Q: The target is the Retrotransposon Copia-like N-terminal domain-containing protein from Vitis vinifera, with this sequence: MAFSSSASSNVIFAPPNIGHLVSIKLSDTNYLIWSSQIVLVLKSHDLMGFVDGFEPCPSKSLDGSLNPAYILWNKKDQCVLSWINATLSDKVLASVYGITSAREVWSSLANKFASQSRTRVHHLKRKL

The starting design is a 77-residue minibinder: HMAEFMRLVRAERQLNRREQAALRAVEQFLRDAAAASGGDDAGRIEARRRALRRDGDSIERQLDDLNRQAERFLASL

Backbone model:
């Protein structure tokens, strides 16, 4: 019988390798497809709460000590953040510099890109 | 979900390549039109301009359709 059992009672999160699953870079024209890529991956790993707000950050301290729930939460949040950042060009990364929360980066990118899908086509037509 | 997602990805890649080619074609047209020296070229230049505008309109419609498809897909998740 497994001792208390098992790794499931420990604060362990092994980040999945999703490099083969995340192939779309965010652009001015593909926000909806790009976000679908991320949502598919997040839902398949039960991590959607880190971008939609249903997994709020626990208190960092518990009874004067570092809270184990915070440690686990932070590992997952930073994993999601790293997945999002991996799909961004250097220019877009610079524009979200200093944001250290997956939800905040997600919200920032939504604000910047959700309404821009026609910009290059519009400019193309105006040059004529 | 995955098969539909991959269809959207392939469509986006194709449309992005087509958009980039259209941008290059407009840039070349502007250089050619600026270099043109006379009225013998005016009809050819205008025909080319109209063709490029039609291509841009087509790209815009396809982008709108792709965005509607992506919106429906995301809502289904």
């Amino acid at each position: 019988m497994a001792f208390s059992s098992s790794a499931s009672s420990n604060v362990i999160f092994a980040p999945p390798n999703i490099g083969h699953l995340v192939s779309i870079k965010l652009s001015d024209t593909n926000y909806l497809i790009w976000s679908s890529q991320i949502v598919l991956v997040l839902k398949s790993h039960d991590l959607m709460g880190f971008v939609d707000g249903f997994e709020p950050c626990p208190s960092k301290s518990l009874d004067g000590s570092l809270n184990p729930a915070y440690i686990l939460w932070n590992k997952k949040d930073q994993c999601v953040l790293s997945w999002i950042n991996a799909t961004l060009s250097d220019k877009v990364l610079a524009s979200v510099y200093g944001i250290t929360s997956a939800r905040e980066v997600w919200s920032s990118l939504a604000n910047k890109f959700a309404s821009q899908s026609r910009t290059r086509v519009h400019h193309l037509k105006r040059k004529l | 979900h995955m098969a539909e997602f991959m269809r959207l990805v392939r469509a986006e890649r194709q449309l992005n390549r087509r958009e980039q080619a259209a941008l290059r074609a407009v840039e070349q047209f502007l250089r050619d039109a600026a270099a043109a020296s006379g009225g013998d070229d005016a009809g050819r230049i205008e025909a080319r301009r109209r063709a490029l505008r039609r291509d841009g309109d087509s790209i815009e419609r396809q982008l709108d359709d792709l965005n509607r498809q992506a919106e429906r897909f995301l809502a289904s998740l």

Where do they meet?

A: The binder's two helices lie across two mostly helical target patches. One includes L32, I33, S36, V39, L40 and K43. The other runs from A114 to L128, mixing hydrophobic side chains with positively charged R118, R120, K125 and K127. All structures and binding effects here are computed estimates that experiments would have to confirm.

Q: Binder L30, in the first helix, only grazes target K127. Is predicted binding gained or reduced with L30Q?

A: Neither; it's essentially unchanged. Glutamine rests against K127 and hydrogen-bonds to its backbone, but that isn't enough for the edit to be kept.

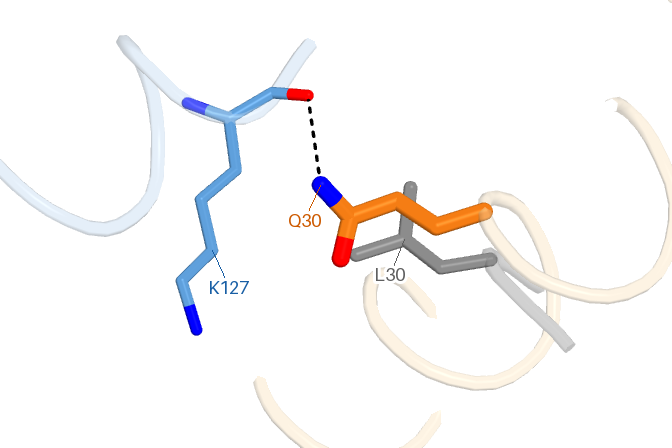
L30Q beside target K127, with the old side chain gray, the new one orange and target residues blue. These views use one predicted model apiece and draw its polar contacts as dashes; the text counts only contacts that most of the models share.

Q: Binder E71 touches target L32, while terminal L77 contacts target V39 and L40 and makes a backbone hydrogen bond with K43. Would I regret ordering E71A with L77A?

A: Probably; predicted binding gets worse. No reliable bound arrangement emerges, and this variant can't separate the two edits.

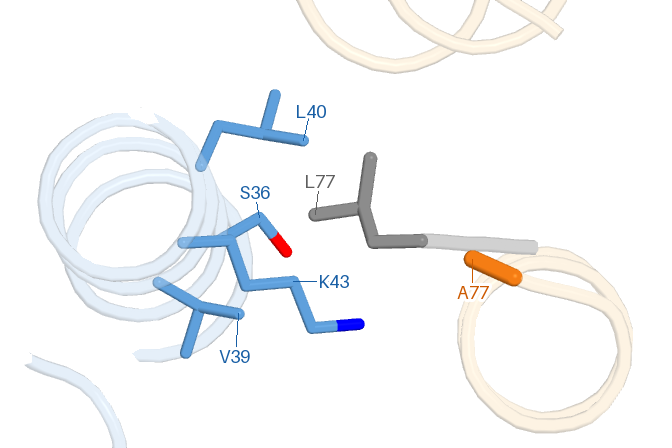
L77A with target S36, V39, L40 and K43.

Q: Does L77A alone, trimming the leucine against target V39 and L40, give better affinity than the parent sequence?

A: No, poorer predicted affinity, again without a dependable placement. Alanine can still make backbone hydrogen bonds, so the lost hydrophobic bulk is the likely cause.

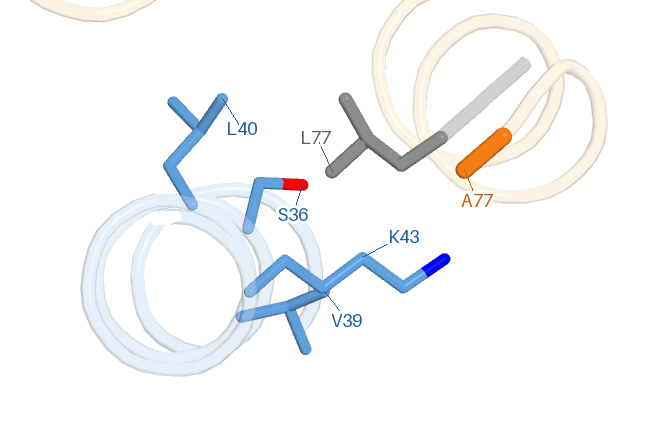
L77A alone near target S36, V39, L40 and K43.

Q: In the second helix, binder R49 touches target L128 and hydrogen-bonds to its backbone, and A70 meets target L32. Is complex formation favoured or disfavoured by R49L with A70L?

A: Disfavoured, in the prediction. The binder's position becomes uncertain. Losing arginine's hydrogen bond or crowding position 70 could each be responsible.

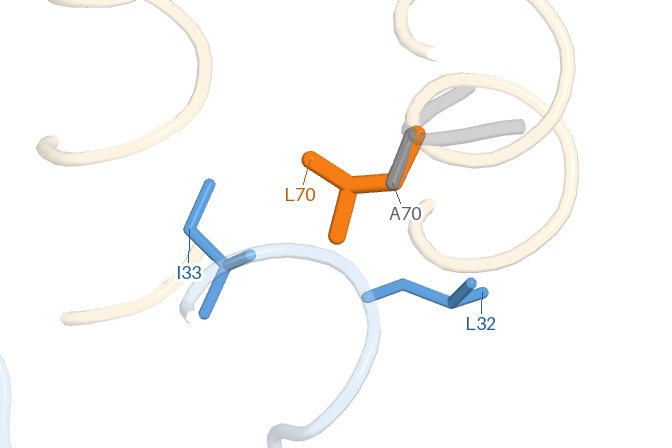
A70L with target L32 and I33.

Q: Binder Q20 brushes target R120, and L63 lies against target R118. Is binding gained or reduced with Q20T and L63I?

A: Neither, as modelled. Threonine hydrogen-bonds to R120, isoleucine adds target V121, and binder H1 reaches target L40. Despite these additions, the parent sequence stays.

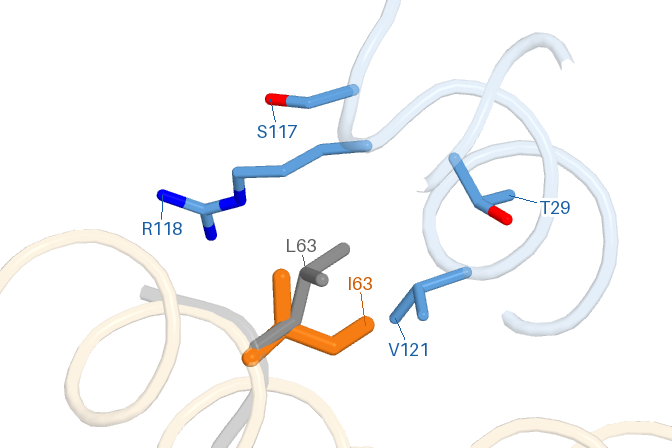
L63I among target T29, S117, R118 and V121.

Q: Binder L66, in the second helix, rests on target I33. Is L66Y something I'd regret ordering?

A: No, it improves predicted binding and joins the parent sequence. Tyrosine itself only skims target L32. However, binder F5 and L8 gain L32 and V9 gains I33, while F5 leaves target Q37 and L40 and V9 leaves I24. The benefit may come indirectly, from reseating the first helix.

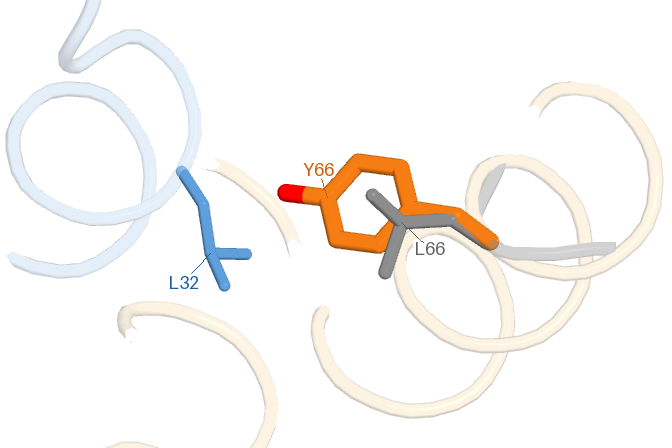
L66Y near target L32.

Q: Binder G56, also in the second helix, scarcely reaches target V121 and K125. Does G56L give better affinity?

A: Yes, better predicted affinity, so it is carried forward. Leucine nestles against target V121, L124 and K125, probably filling space that glycine leaves empty, and it generally suits a helix better. Binder N67 also gains a hydrogen bond to target A114's backbone, while V26 loses target K127.

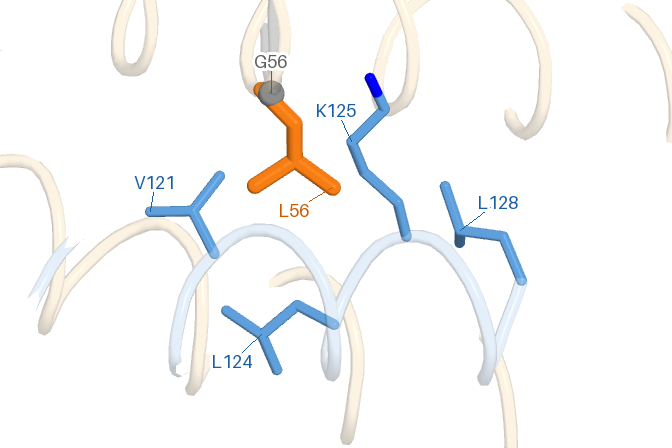
G56L with target V121, L124, K125 and L128.

Q: Binder L77 now touches target S36 and V39, still bonding to K43. Is complex formation favoured or disfavoured by L77I?

A: Neither; predicted formation is unaffected. Isoleucine keeps those contacts and adds target L40, with gains and losses elsewhere. Unlike alanine, it preserves the bulk this position seems to need. Leucine stays.

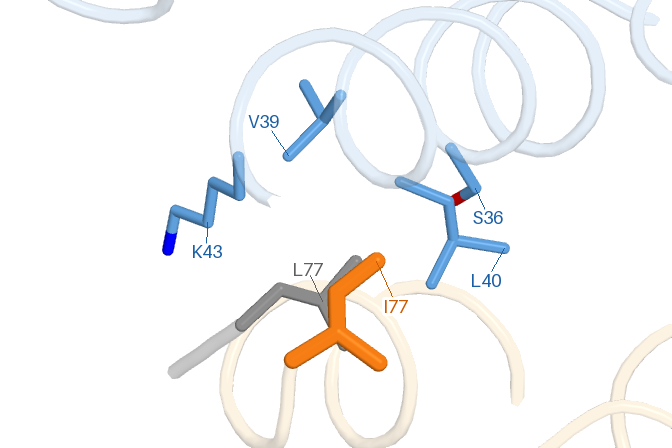
L77I beside target S36, V39, L40 and K43.

Q: Binder V9, in the first helix, leans on target I33. Is binding gained or reduced with V9S?

A: Neither, by the prediction. Serine gives up I33 and hardly reaches target L32, suggesting that valine's contact contributes little. The edit isn't kept.

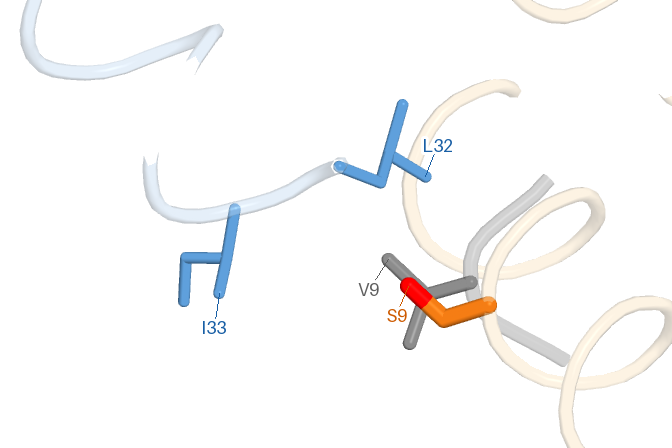
V9S near target L32 and I33.

Q: Further along that helix, binder L23 meets target L124. Would I regret ordering L23T?

A: Not really; expected binding is unchanged, and leucine remains. Threonine still touches L124, so a smaller side chain apparently suffices. Binder E12 gains hydrogen bonds to the backbone of target Y31 and L32, while N67 loses its bond to A114.

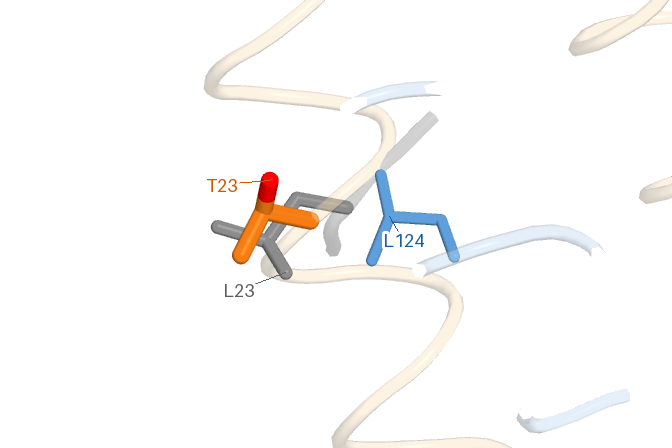
L23T beside target L124.

Q: Binder A70 now makes only glancing contact with target L32. Does A70V give better affinity than the parent sequence?

A: Yes, better computed affinity, and it is adopted. Valine sits against L32 and binder N67 settles against target A114, though V9 loses I33 and L74 loses L32. A modestly larger hydrophobic group probably closes a gap. Leucine here came paired with R49L, so the size limit remains unknown.

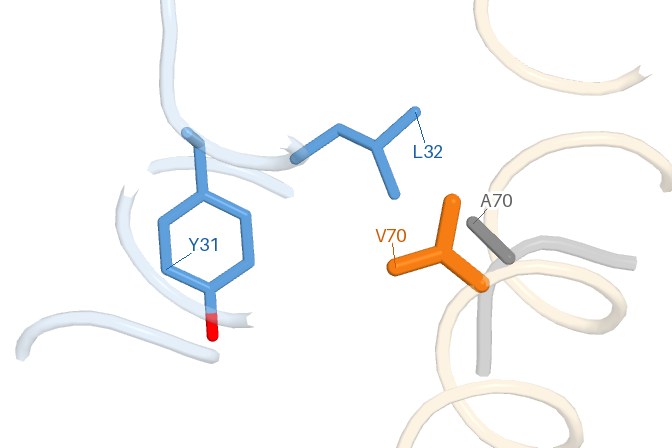
A70V with target Y31 and L32.

Q: In this parent sequence, binder V9 just grazes target L32. Is complex formation favoured or disfavoured by V9S now?

A: Neither, as predicted. Serine makes the same faint contact, and binder L74 picks up target V39. Position 9 again looks peripheral, and valine stays.

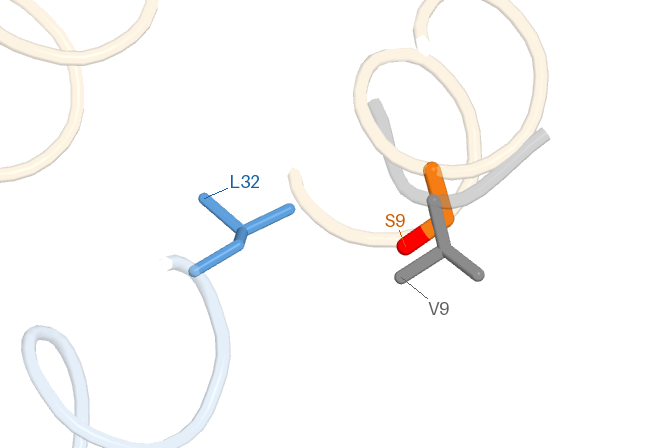
V9S near target L32.

Q: Binder L63 currently lies against target S117. Is binding gained or reduced with L63R?

A: Predicted binding is reduced. Arginine still touches S117, and the binder adds contacts with target V121 and L128, but N67 loses its hydrogen bond to A114. Positive charge may be unwelcome so near target R118, which would fit the tolerance of uncharged isoleucine.

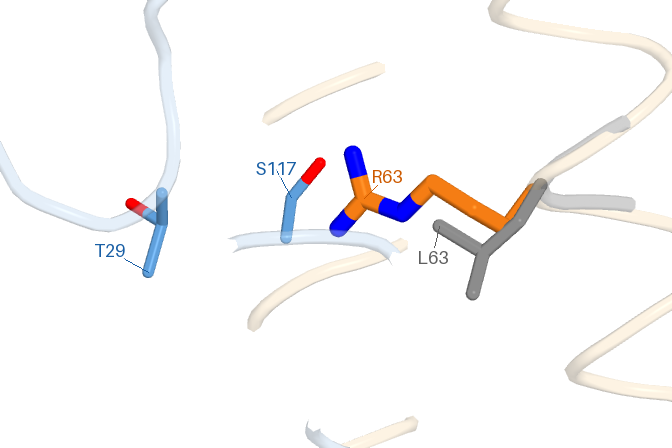
L63R with target T29 and S117.

Q: Binder L52, in the second helix, touches target L128. Is L52M an order I'd regret?

A: Not really; modelled binding is unchanged. Methionine holds the same contact, plausibly because it is similarly large and hydrophobic. The parent sequence keeps leucine.

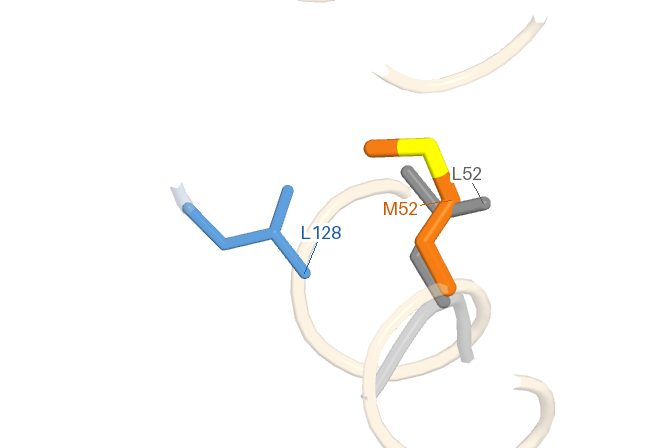
L52M beside target L128.

Q: Binder R49 also rests on target L128. Does R49Y give better affinity?

A: No, poorer predicted affinity. Tyrosine still meets L128, and binder R53 even gains a hydrogen bond to target K125's backbone, so the contacts don't explain the decline. Arginine may better suit the carboxylate at L128, where this target chain ends.

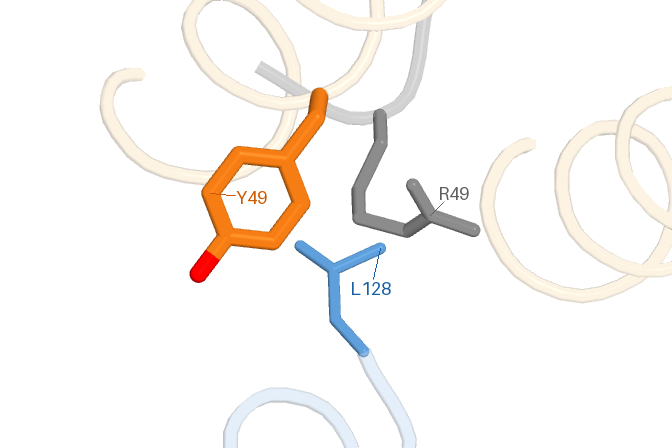
R49Y beside target L128.

Q: Binder E12 has no consistent target partner at this point, and L74 lies on target S35 and S36. Is complex formation favoured or disfavoured by E12M with L74E?

A: Strongly disfavoured, in the prediction. The binder shifts: methionine meets target L32 and I33, binder F5 loses both, and L8 loses L32. Glutamate finds no stable contact. Methionine may displace its neighbours, or charge may suit position 74 poorly; neither edit is isolated.

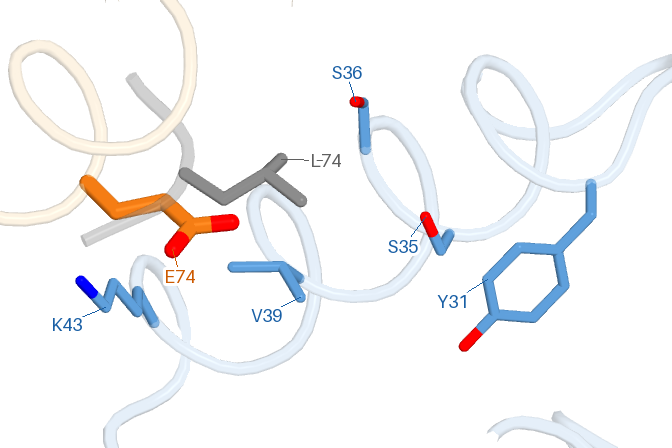
L74E with target Y31, S35, S36, V39 and K43.

Q: Binder Y66 only skims target L32. Is binding gained or reduced with Y66P?

A: Predicted binding is greatly reduced. Proline brushes target L32 and A114. Some contacts appear elsewhere, but binder F5 loses L32, N67 loses its bond to A114, and L77 leaves target S36. Proline lacks the backbone hydrogen a helix needs, so it probably distorts this one.

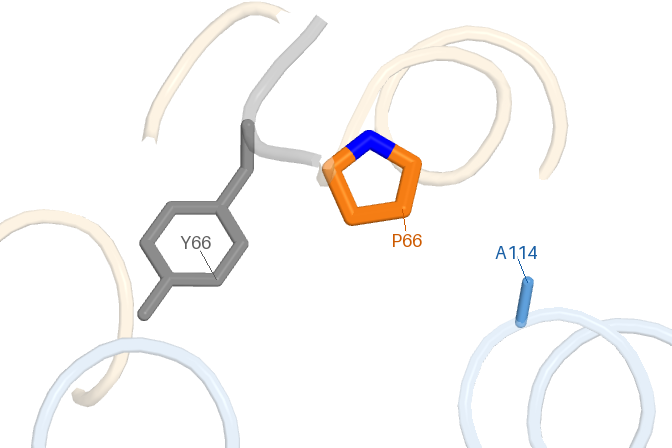
Y66P near target A114.

Q: Binder E60 touches target V121 and forms a salt bridge with K125, while D64 contacts and forms one with target R118. Would I regret ordering E60D with D64Q?

A: No, predicted binding improves, and both are kept. The shorter aspartate bridges R118 and K125 and hydrogen-bonds to target H122. Glutamine stays against R118 without a salt bridge. One well-placed acid may serve this positive cluster better than two, though the credit belongs to the pair.

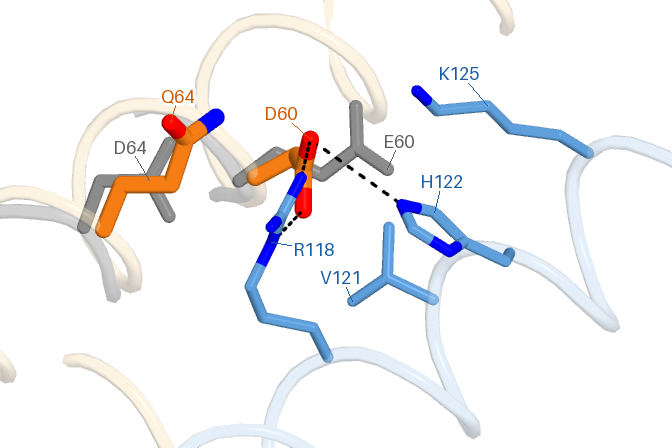
E60D and D64Q with target R118, V121, H122 and K125.

Q: Which design comes out best?

A: The one combining G56L, E60D, D64Q, L66Y and A70V. It has a confidently modelled interface and is predicted to bind far better than the starting design: HMAEFMRLVRAERQLNRREQAALRAVEQFLRDAAAASGGDDAGRIEARRRALRRDLDSIDRQLQDYNRQVERFLASL

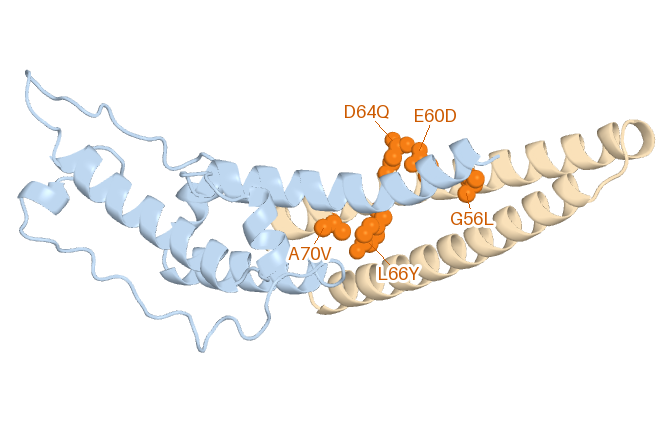
The final complex, with the target pale blue, the binder pale orange and the changed side chains as orange spheres.

Q: What does this target want from a binder?

A: The predictions favour hydrophobic cover on both patches. Binder L56 fits against target V121, L124 and K125, while V26, F29 and L52 surround target L128. Binder V70 joins F5, L8 and F73 on target L32. Leucine or isoleucine at 77 covers target S36 and V39, with L74 alongside, and tyrosine is preferred at 66 despite little direct contact.

They also favour acids facing the target's positive charges: binder E19 at R120, D57 at K125, and D60, accompanied by Q64, between R118 and K125. Binder R49 and N67 supply hydrogen bonds to the target backbone at L128 and A114. Positions 9, 23, 30 and 52 tolerate the replacements tried.

The predictions argue against proline at 66, arginine at 63, tyrosine at 49 and alanine at 77, as well as the pairs E12M with L74E and R49L with A70L.